Reading an antibody interface with an AlpA family regulator

The starting design is an antibody Fv, with heavy (HC) and light (LC) chains, that sits across a helix and neighbouring strands and loops of an AlpA family transcriptional regulator from Nitrosospira multiformis. All structures and binding effects here are computational predictions, not experimental measurements.

Target: MDRLVTSGRTTMTVKRKSVKRNLDRKPKVREAMGWGNSTLYDRIGNGLFVPPVKIGPRASAWPSDEIALLQEAYIAEKSQEEIRALVTQLVAARKEAL

Starting design: VH: DVQLQESGPSLVKPSQTLSLTCSVTGDSLTWYEWSWIRKFPGNRLEYMGYVDMDGYTYYNPSLKSRISITRDTSKNQYYLDLNSVTTEDTATYYCANLARGYWGQGTLVTVSA VL: DIVLTQSPATLSVTPGNSVSLSCRASQSVSTELHWYQQKSHESPRLLIKFATTLMSGIPSRFSGSGSGTDFTLSINSVETEDFGMYFCQQLKETPYTFGGGTKLEIK

Numbering runs sequentially along each chain, and residues without an HC or LC label belong to the target. The LC meets the helix at Ser38, Thr39 and Asp42, while HC loops H1 and H3 reach Tyr41 and Gly45. Loop H2 lies against Lys54 and the stretch from Arg58 to Ser60. Each mutant is built on and compared with the reference, the best design so far.

We begin with LC Met55Glu, in loop L2, where the methionine has no steady target contact. With this substitution, predicted affinity holds steady. The glutamate makes no lasting contact either, probably because it lies too far away, and the reference is unchanged.

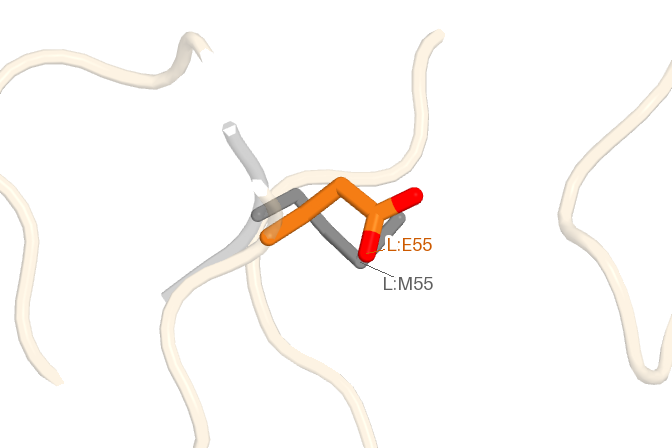
LC Met55Glu, with no target residue close enough to draw; close-ups show the old side chain in gray, the new in orange and target residues in blue. Dashes in these pictures mark polar contacts in a single prediction; the text counts only contacts that most of the models share.

HC Trp31Ile replaces an H1 tryptophan that rests against Pro51 and Pro52. The modelled interface is likely better than that of the reference. Isoleucine only grazes Ile44 and Pro51, so the contacts do not explain the gain, though a smaller hydrophobic group may fit more easily. This mutant becomes the reference.

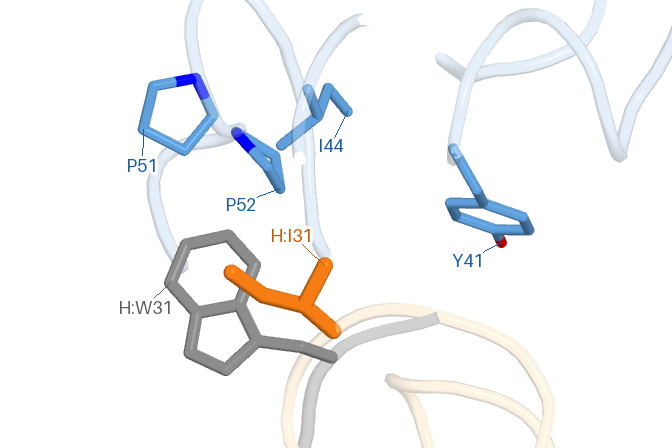
HC Trp31Ile with target Tyr41, Ile44, Pro51 and Pro52.

The next mutant pairs HC Ile31Phe with HC Asp54Leu. The isoleucine brushes Ile44 and Pro51. The aspartate, in H2, forms a salt bridge with Lys54, hydrogen-bonds to the side chain and backbone of Ser60, and lies against Arg58 and Ala59. Given both substitutions, predicted binding drops sharply. No reliable pose emerges, and the pair is discarded. Leucine cannot supply those polar bonds, but this mutant alone cannot apportion the blame.

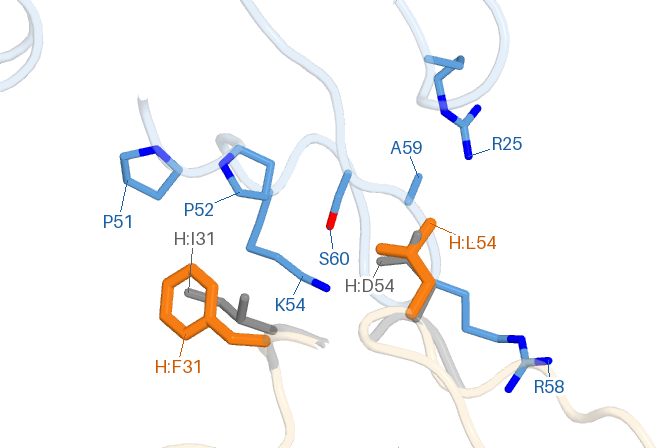
HC Ile31Phe and HC Asp54Leu laid onto the reference pose, with target Arg25, Pro51, Pro52, Lys54, Arg58, Ala59 and Ser60.

HC Met53Leu alters an H2 residue that packs against Pro52, Ser60 and Trp62 and makes a backbone hydrogen bond to Lys54. The substitution leaves the computed stability of the complex about the same. Leucine keeps the backbone bond and the Ser60 contact, but not the other two. A similarly sized hydrophobic side chain seems to suffice, and the reference retains methionine.

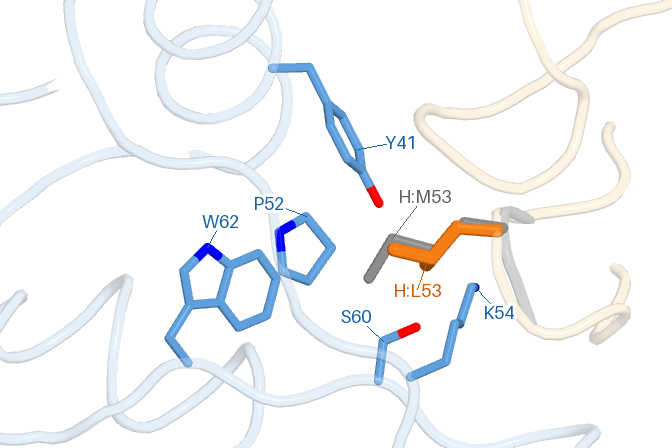
HC Met53Leu with target Tyr41, Pro52, Lys54, Ser60 and Trp62.

HC Asp54Trp puts a large aromatic ring in place of the aspartate that bonds to Lys54 and Ser60. The prediction suggests much poorer binding. The mutant cannot be placed with confidence and is set aside. Presumably an uncharged, bulky ring suits this polar site badly.

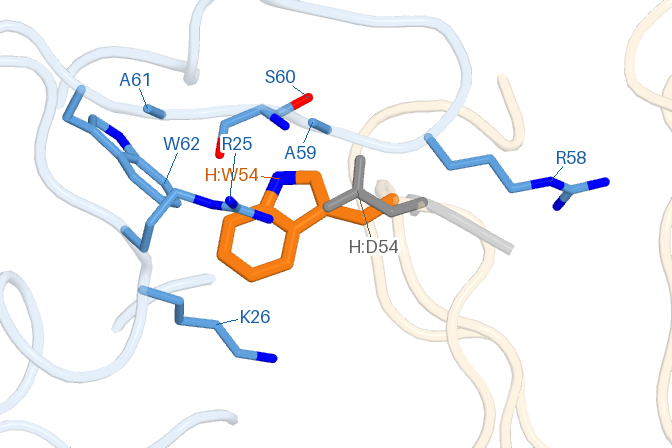
HC Asp54Trp with target Arg25, Lys26, Arg58, Ala59, Ser60 and Trp62.

HC Glu33Val comes together with LC Phe50His. The H1 glutamate forms a salt bridge with Lys26, hydrogen-bonds to Asn37 and touches Tyr41, while the L2 phenylalanine covers Ser38, Thr39 and Asp42. Judged against the reference, the mutant's predicted hold is looser. Valine keeps only the Tyr41 contact; histidine hydrogen-bonds to Ser38 and still meets Thr39 and Asp42. Losing the glutamate's polar bonds is a plausible cause, although neither substitution is tested alone. Neither is kept.

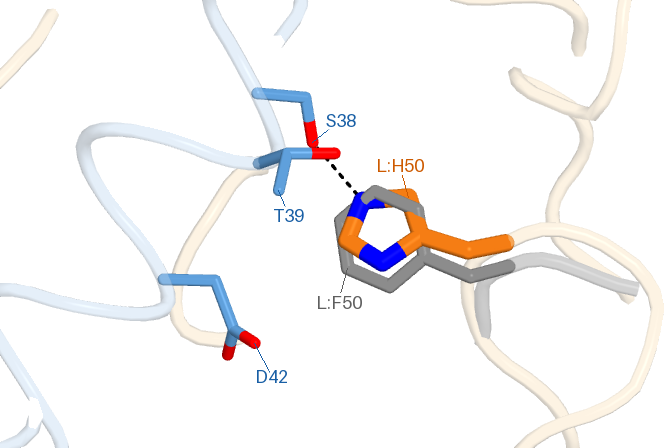
LC Phe50His, one of the two substitutions, with target Ser38, Thr39 and Asp42.

HC Asp54Leu now appears by itself, again removing the partner of Lys54 and Ser60. Through this substitution, predicted affinity falls steeply. There is no trustworthy pose, and the aspartate stays. Leucine alone can therefore account for a loss like the earlier double mutant's, leaving the effect of HC Ile31Phe unknown.

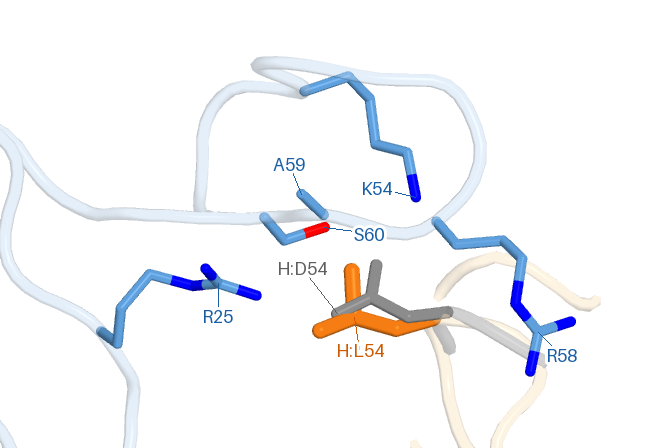
HC Asp54Leu laid onto the reference pose, with target Arg25, Lys54, Arg58, Ala59 and Ser60.

HC Asp54Asn keeps the shape of the side chain that engages Lys54 and Ser60 but removes its charge. The modelled interface is likely far worse than that of the reference. Asparagine preserves both Ser60 hydrogen bonds and the contacts with Arg58 and Ala59, yet the salt bridge disappears, and HC Met53 loses its backbone bond to Lys54 and its Ser60 contact. Taken with leucine and tryptophan, this points to the negative charge as the feature that matters. The reference stands.

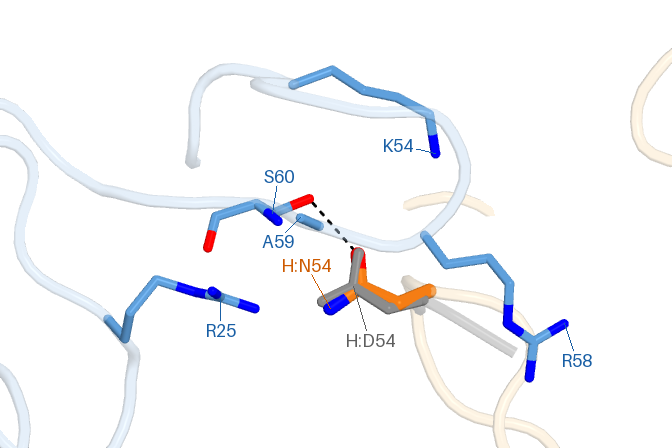
HC Asp54Asn with target Arg25, Lys54, Arg58, Ala59 and Ser60.

Next, HC Thr30Asp is combined with LC Met55Glu. Neither old residue has a steady contact in the reference, although the H1 threonine's backbone bonded to Lys54 in the starting design. Given this pair, predicted binding rises. The new aspartate just reaches Lys54, and the glutamate still has no steady partner. Because LC Met55Glu was neutral alone, the aspartate is the likelier contributor, perhaps through loose attraction to the lysine, but it is not tested separately. Both substitutions enter the reference.

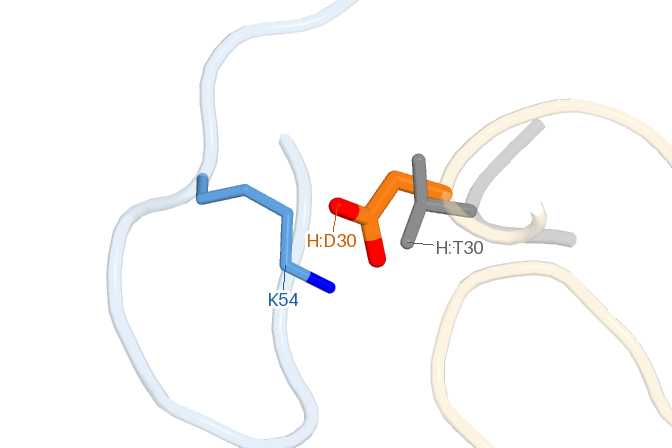
HC Thr30Asp, one of the two substitutions, with target Lys54.

HC Met53Ser shortens the side chain that now lies against Pro52 and Trp62. The substitution is predicted to destabilize the complex greatly. Serine retains only the backbone bond to Lys54; elsewhere, HC Tyr32 loses Gly45 and HC Ala99 gains Ser38. Since leucine was tolerated without touching Pro52 or Trp62, the likely need is hydrophobic bulk more than those particular contacts. Methionine stays.

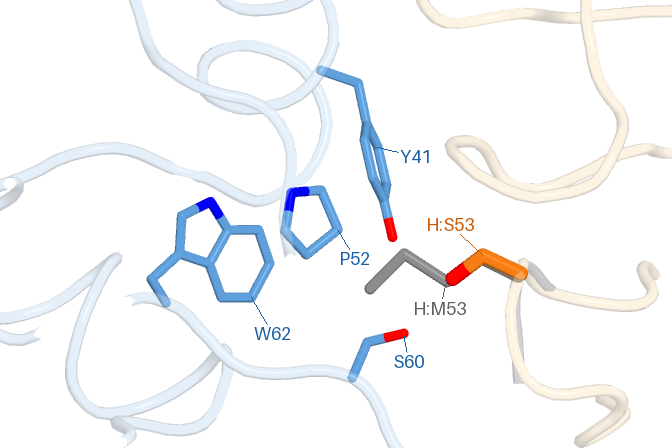
HC Met53Ser with target Tyr41, Pro52, Ser60 and Trp62.

LC Glu32Ile removes an L1 hydrogen bond to Thr39. The calculation suggests essentially unchanged binding. Isoleucine lightly touches Ser38, and HC Asp30 settles against Lys54, while the HC Glu33 salt bridge to Lys26 and the LC Leu91 contact with Ser38 are lost. The Thr39 bond appears dispensable, or its loss is offset. The reference keeps its glutamate.

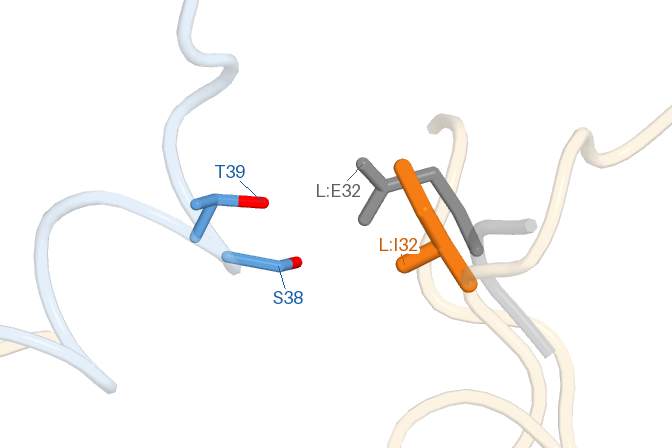
LC Glu32Ile with target Ser38 and Thr39.

HC Ala99Lys is paired with LC Glu32Gln. The H3 alanine sits against Tyr41, and the glutamate bonds to Thr39. Compared with the reference, the predicted hold is far looser. Lysine touches Tyr41 and hydrogen-bonds to Ser38, while glutamine only skims Ser38 and Thr39. HC Tyr32 also gains Ile44, and HC Gly55 a backbone bond to Arg58. These added contacts do not explain the loss. Fitting a long, charged side chain into an alanine's space may be costly, but the two effects are not separated, and both substitutions are dropped.

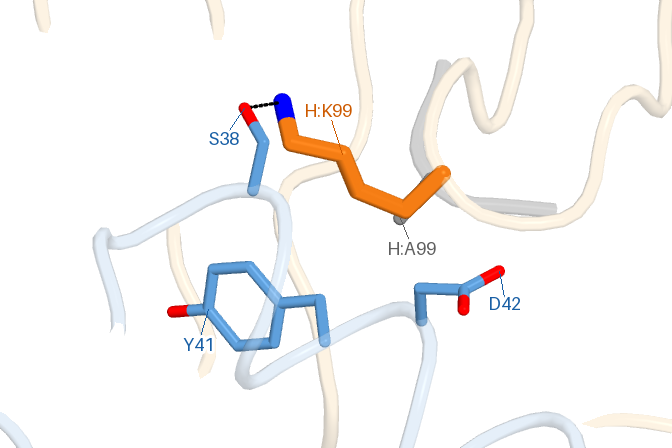
HC Ala99Lys, one of the two substitutions, with target Ser38, Tyr41 and Asp42.

HC Arg100Ser changes an H3 arginine that lies against Gly45 and hydrogen-bonds to its backbone. With this substitution, predicted affinity falls. Serine makes no steady contact, although HC Tyr32 picks up Ile44. It is probably too short to reach Gly45, and arginine is retained.

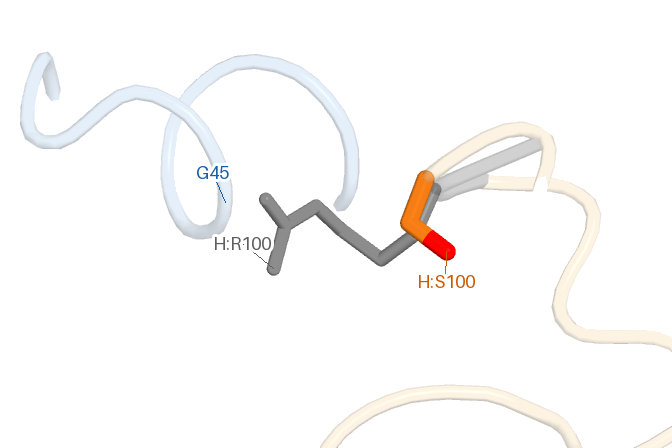
HC Arg100Ser with target Gly45.

HC Tyr32Leu accompanies LC Phe50Tyr. The H1 tyrosine rests on Tyr41 and Gly45, and the phenylalanine on Ser38, Thr39 and Asp42. The modelled interface is likely much worse than that of the reference. No dependable pose is found, so the pair is rejected. Either the lost ring or the added hydroxyl could upset packing along the helix.

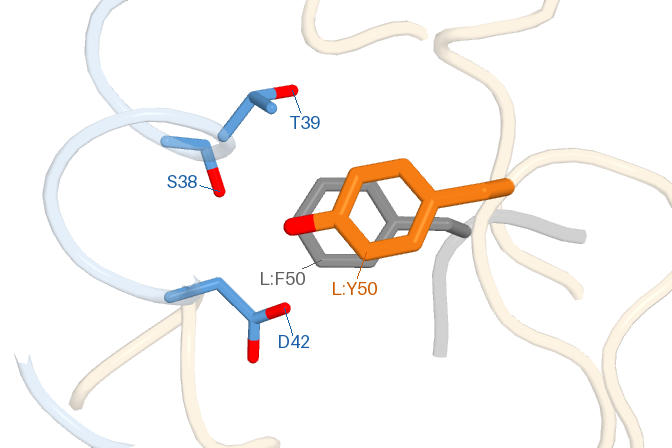
LC Phe50Tyr, one of the two substitutions, with target Ser38, Thr39 and Asp42.

HC Ile31Ala is combined with LC Glu32Arg. The isoleucine lightly contacts Ile44, Pro51 and Pro52, and the glutamate bonds to Thr39. Given these substitutions, predicted binding drops heavily. Alanine has no steady contact, arginine merely brushes Gly34 through Gly36, Ser38 and Thr39, and HC Glu33 gains a hydrogen bond to Tyr41. Lost hydrophobic contact, a reversed charge or both may be responsible. Neither substitution is carried forward.

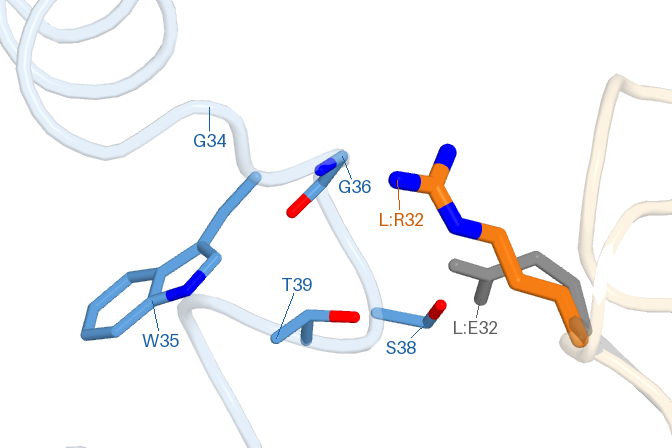
LC Glu32Arg, one of the two substitutions, with target Gly34, Trp35, Gly36, Ser38 and Thr39.

The best design overall carries HC Thr30Asp, HC Trp31Ile and LC Met55Glu. It is predicted to bind far better than the start, with a confidently modelled interface.

Final design: VH: DVQLQESGPSLVKPSQTLSLTCSVTGDSLDIYEWSWIRKFPGNRLEYMGYVDMDGYTYYNPSLKSRISITRDTSKNQYYLDLNSVTTEDTATYYCANLARGYWGQGTLVTVSA VL: DIVLTQSPATLSVTPGNSVSLSCRASQSVSTELHWYQQKSHESPRLLIKFATTLESGIPSRFSGSGSGTDFTLSINSVETEDFGMYFCQQLKETPYTFGGGTKLEIK

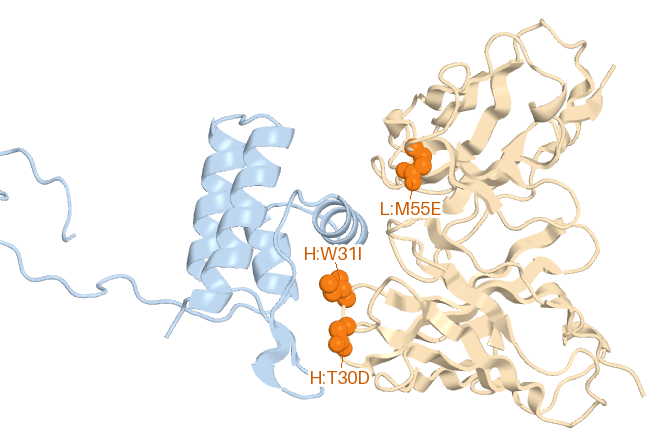
The final complex, with the target in pale blue, the binder in pale orange and side chains that differ from the start as orange spheres.

Above all, the predictions favor a negative charge at HC 54, where aspartate engages Lys54 and Ser60. An acid at HC 30 may also help, since Lys54 has a like charge nearby in framework HC Arg71. They favor methionine or leucine at HC 53, isoleucine over tryptophan at HC 31, and an arginine at HC 100 to reach Gly45.

Along the helix, the evidence comes from paired substitutions and supports more tentatively keeping HC Tyr32, HC Glu33, a small HC Ala99 and LC Phe50. The salt bridge from LC Lys49 to Asp42 persists but is untested, while LC 32 tolerates isoleucine and LC 55 glutamate. The predictions warn against neutralizing HC 54 or shrinking HC 53 or HC 100 to serine and, less certainly, against new positive charges at HC 99 or LC 32.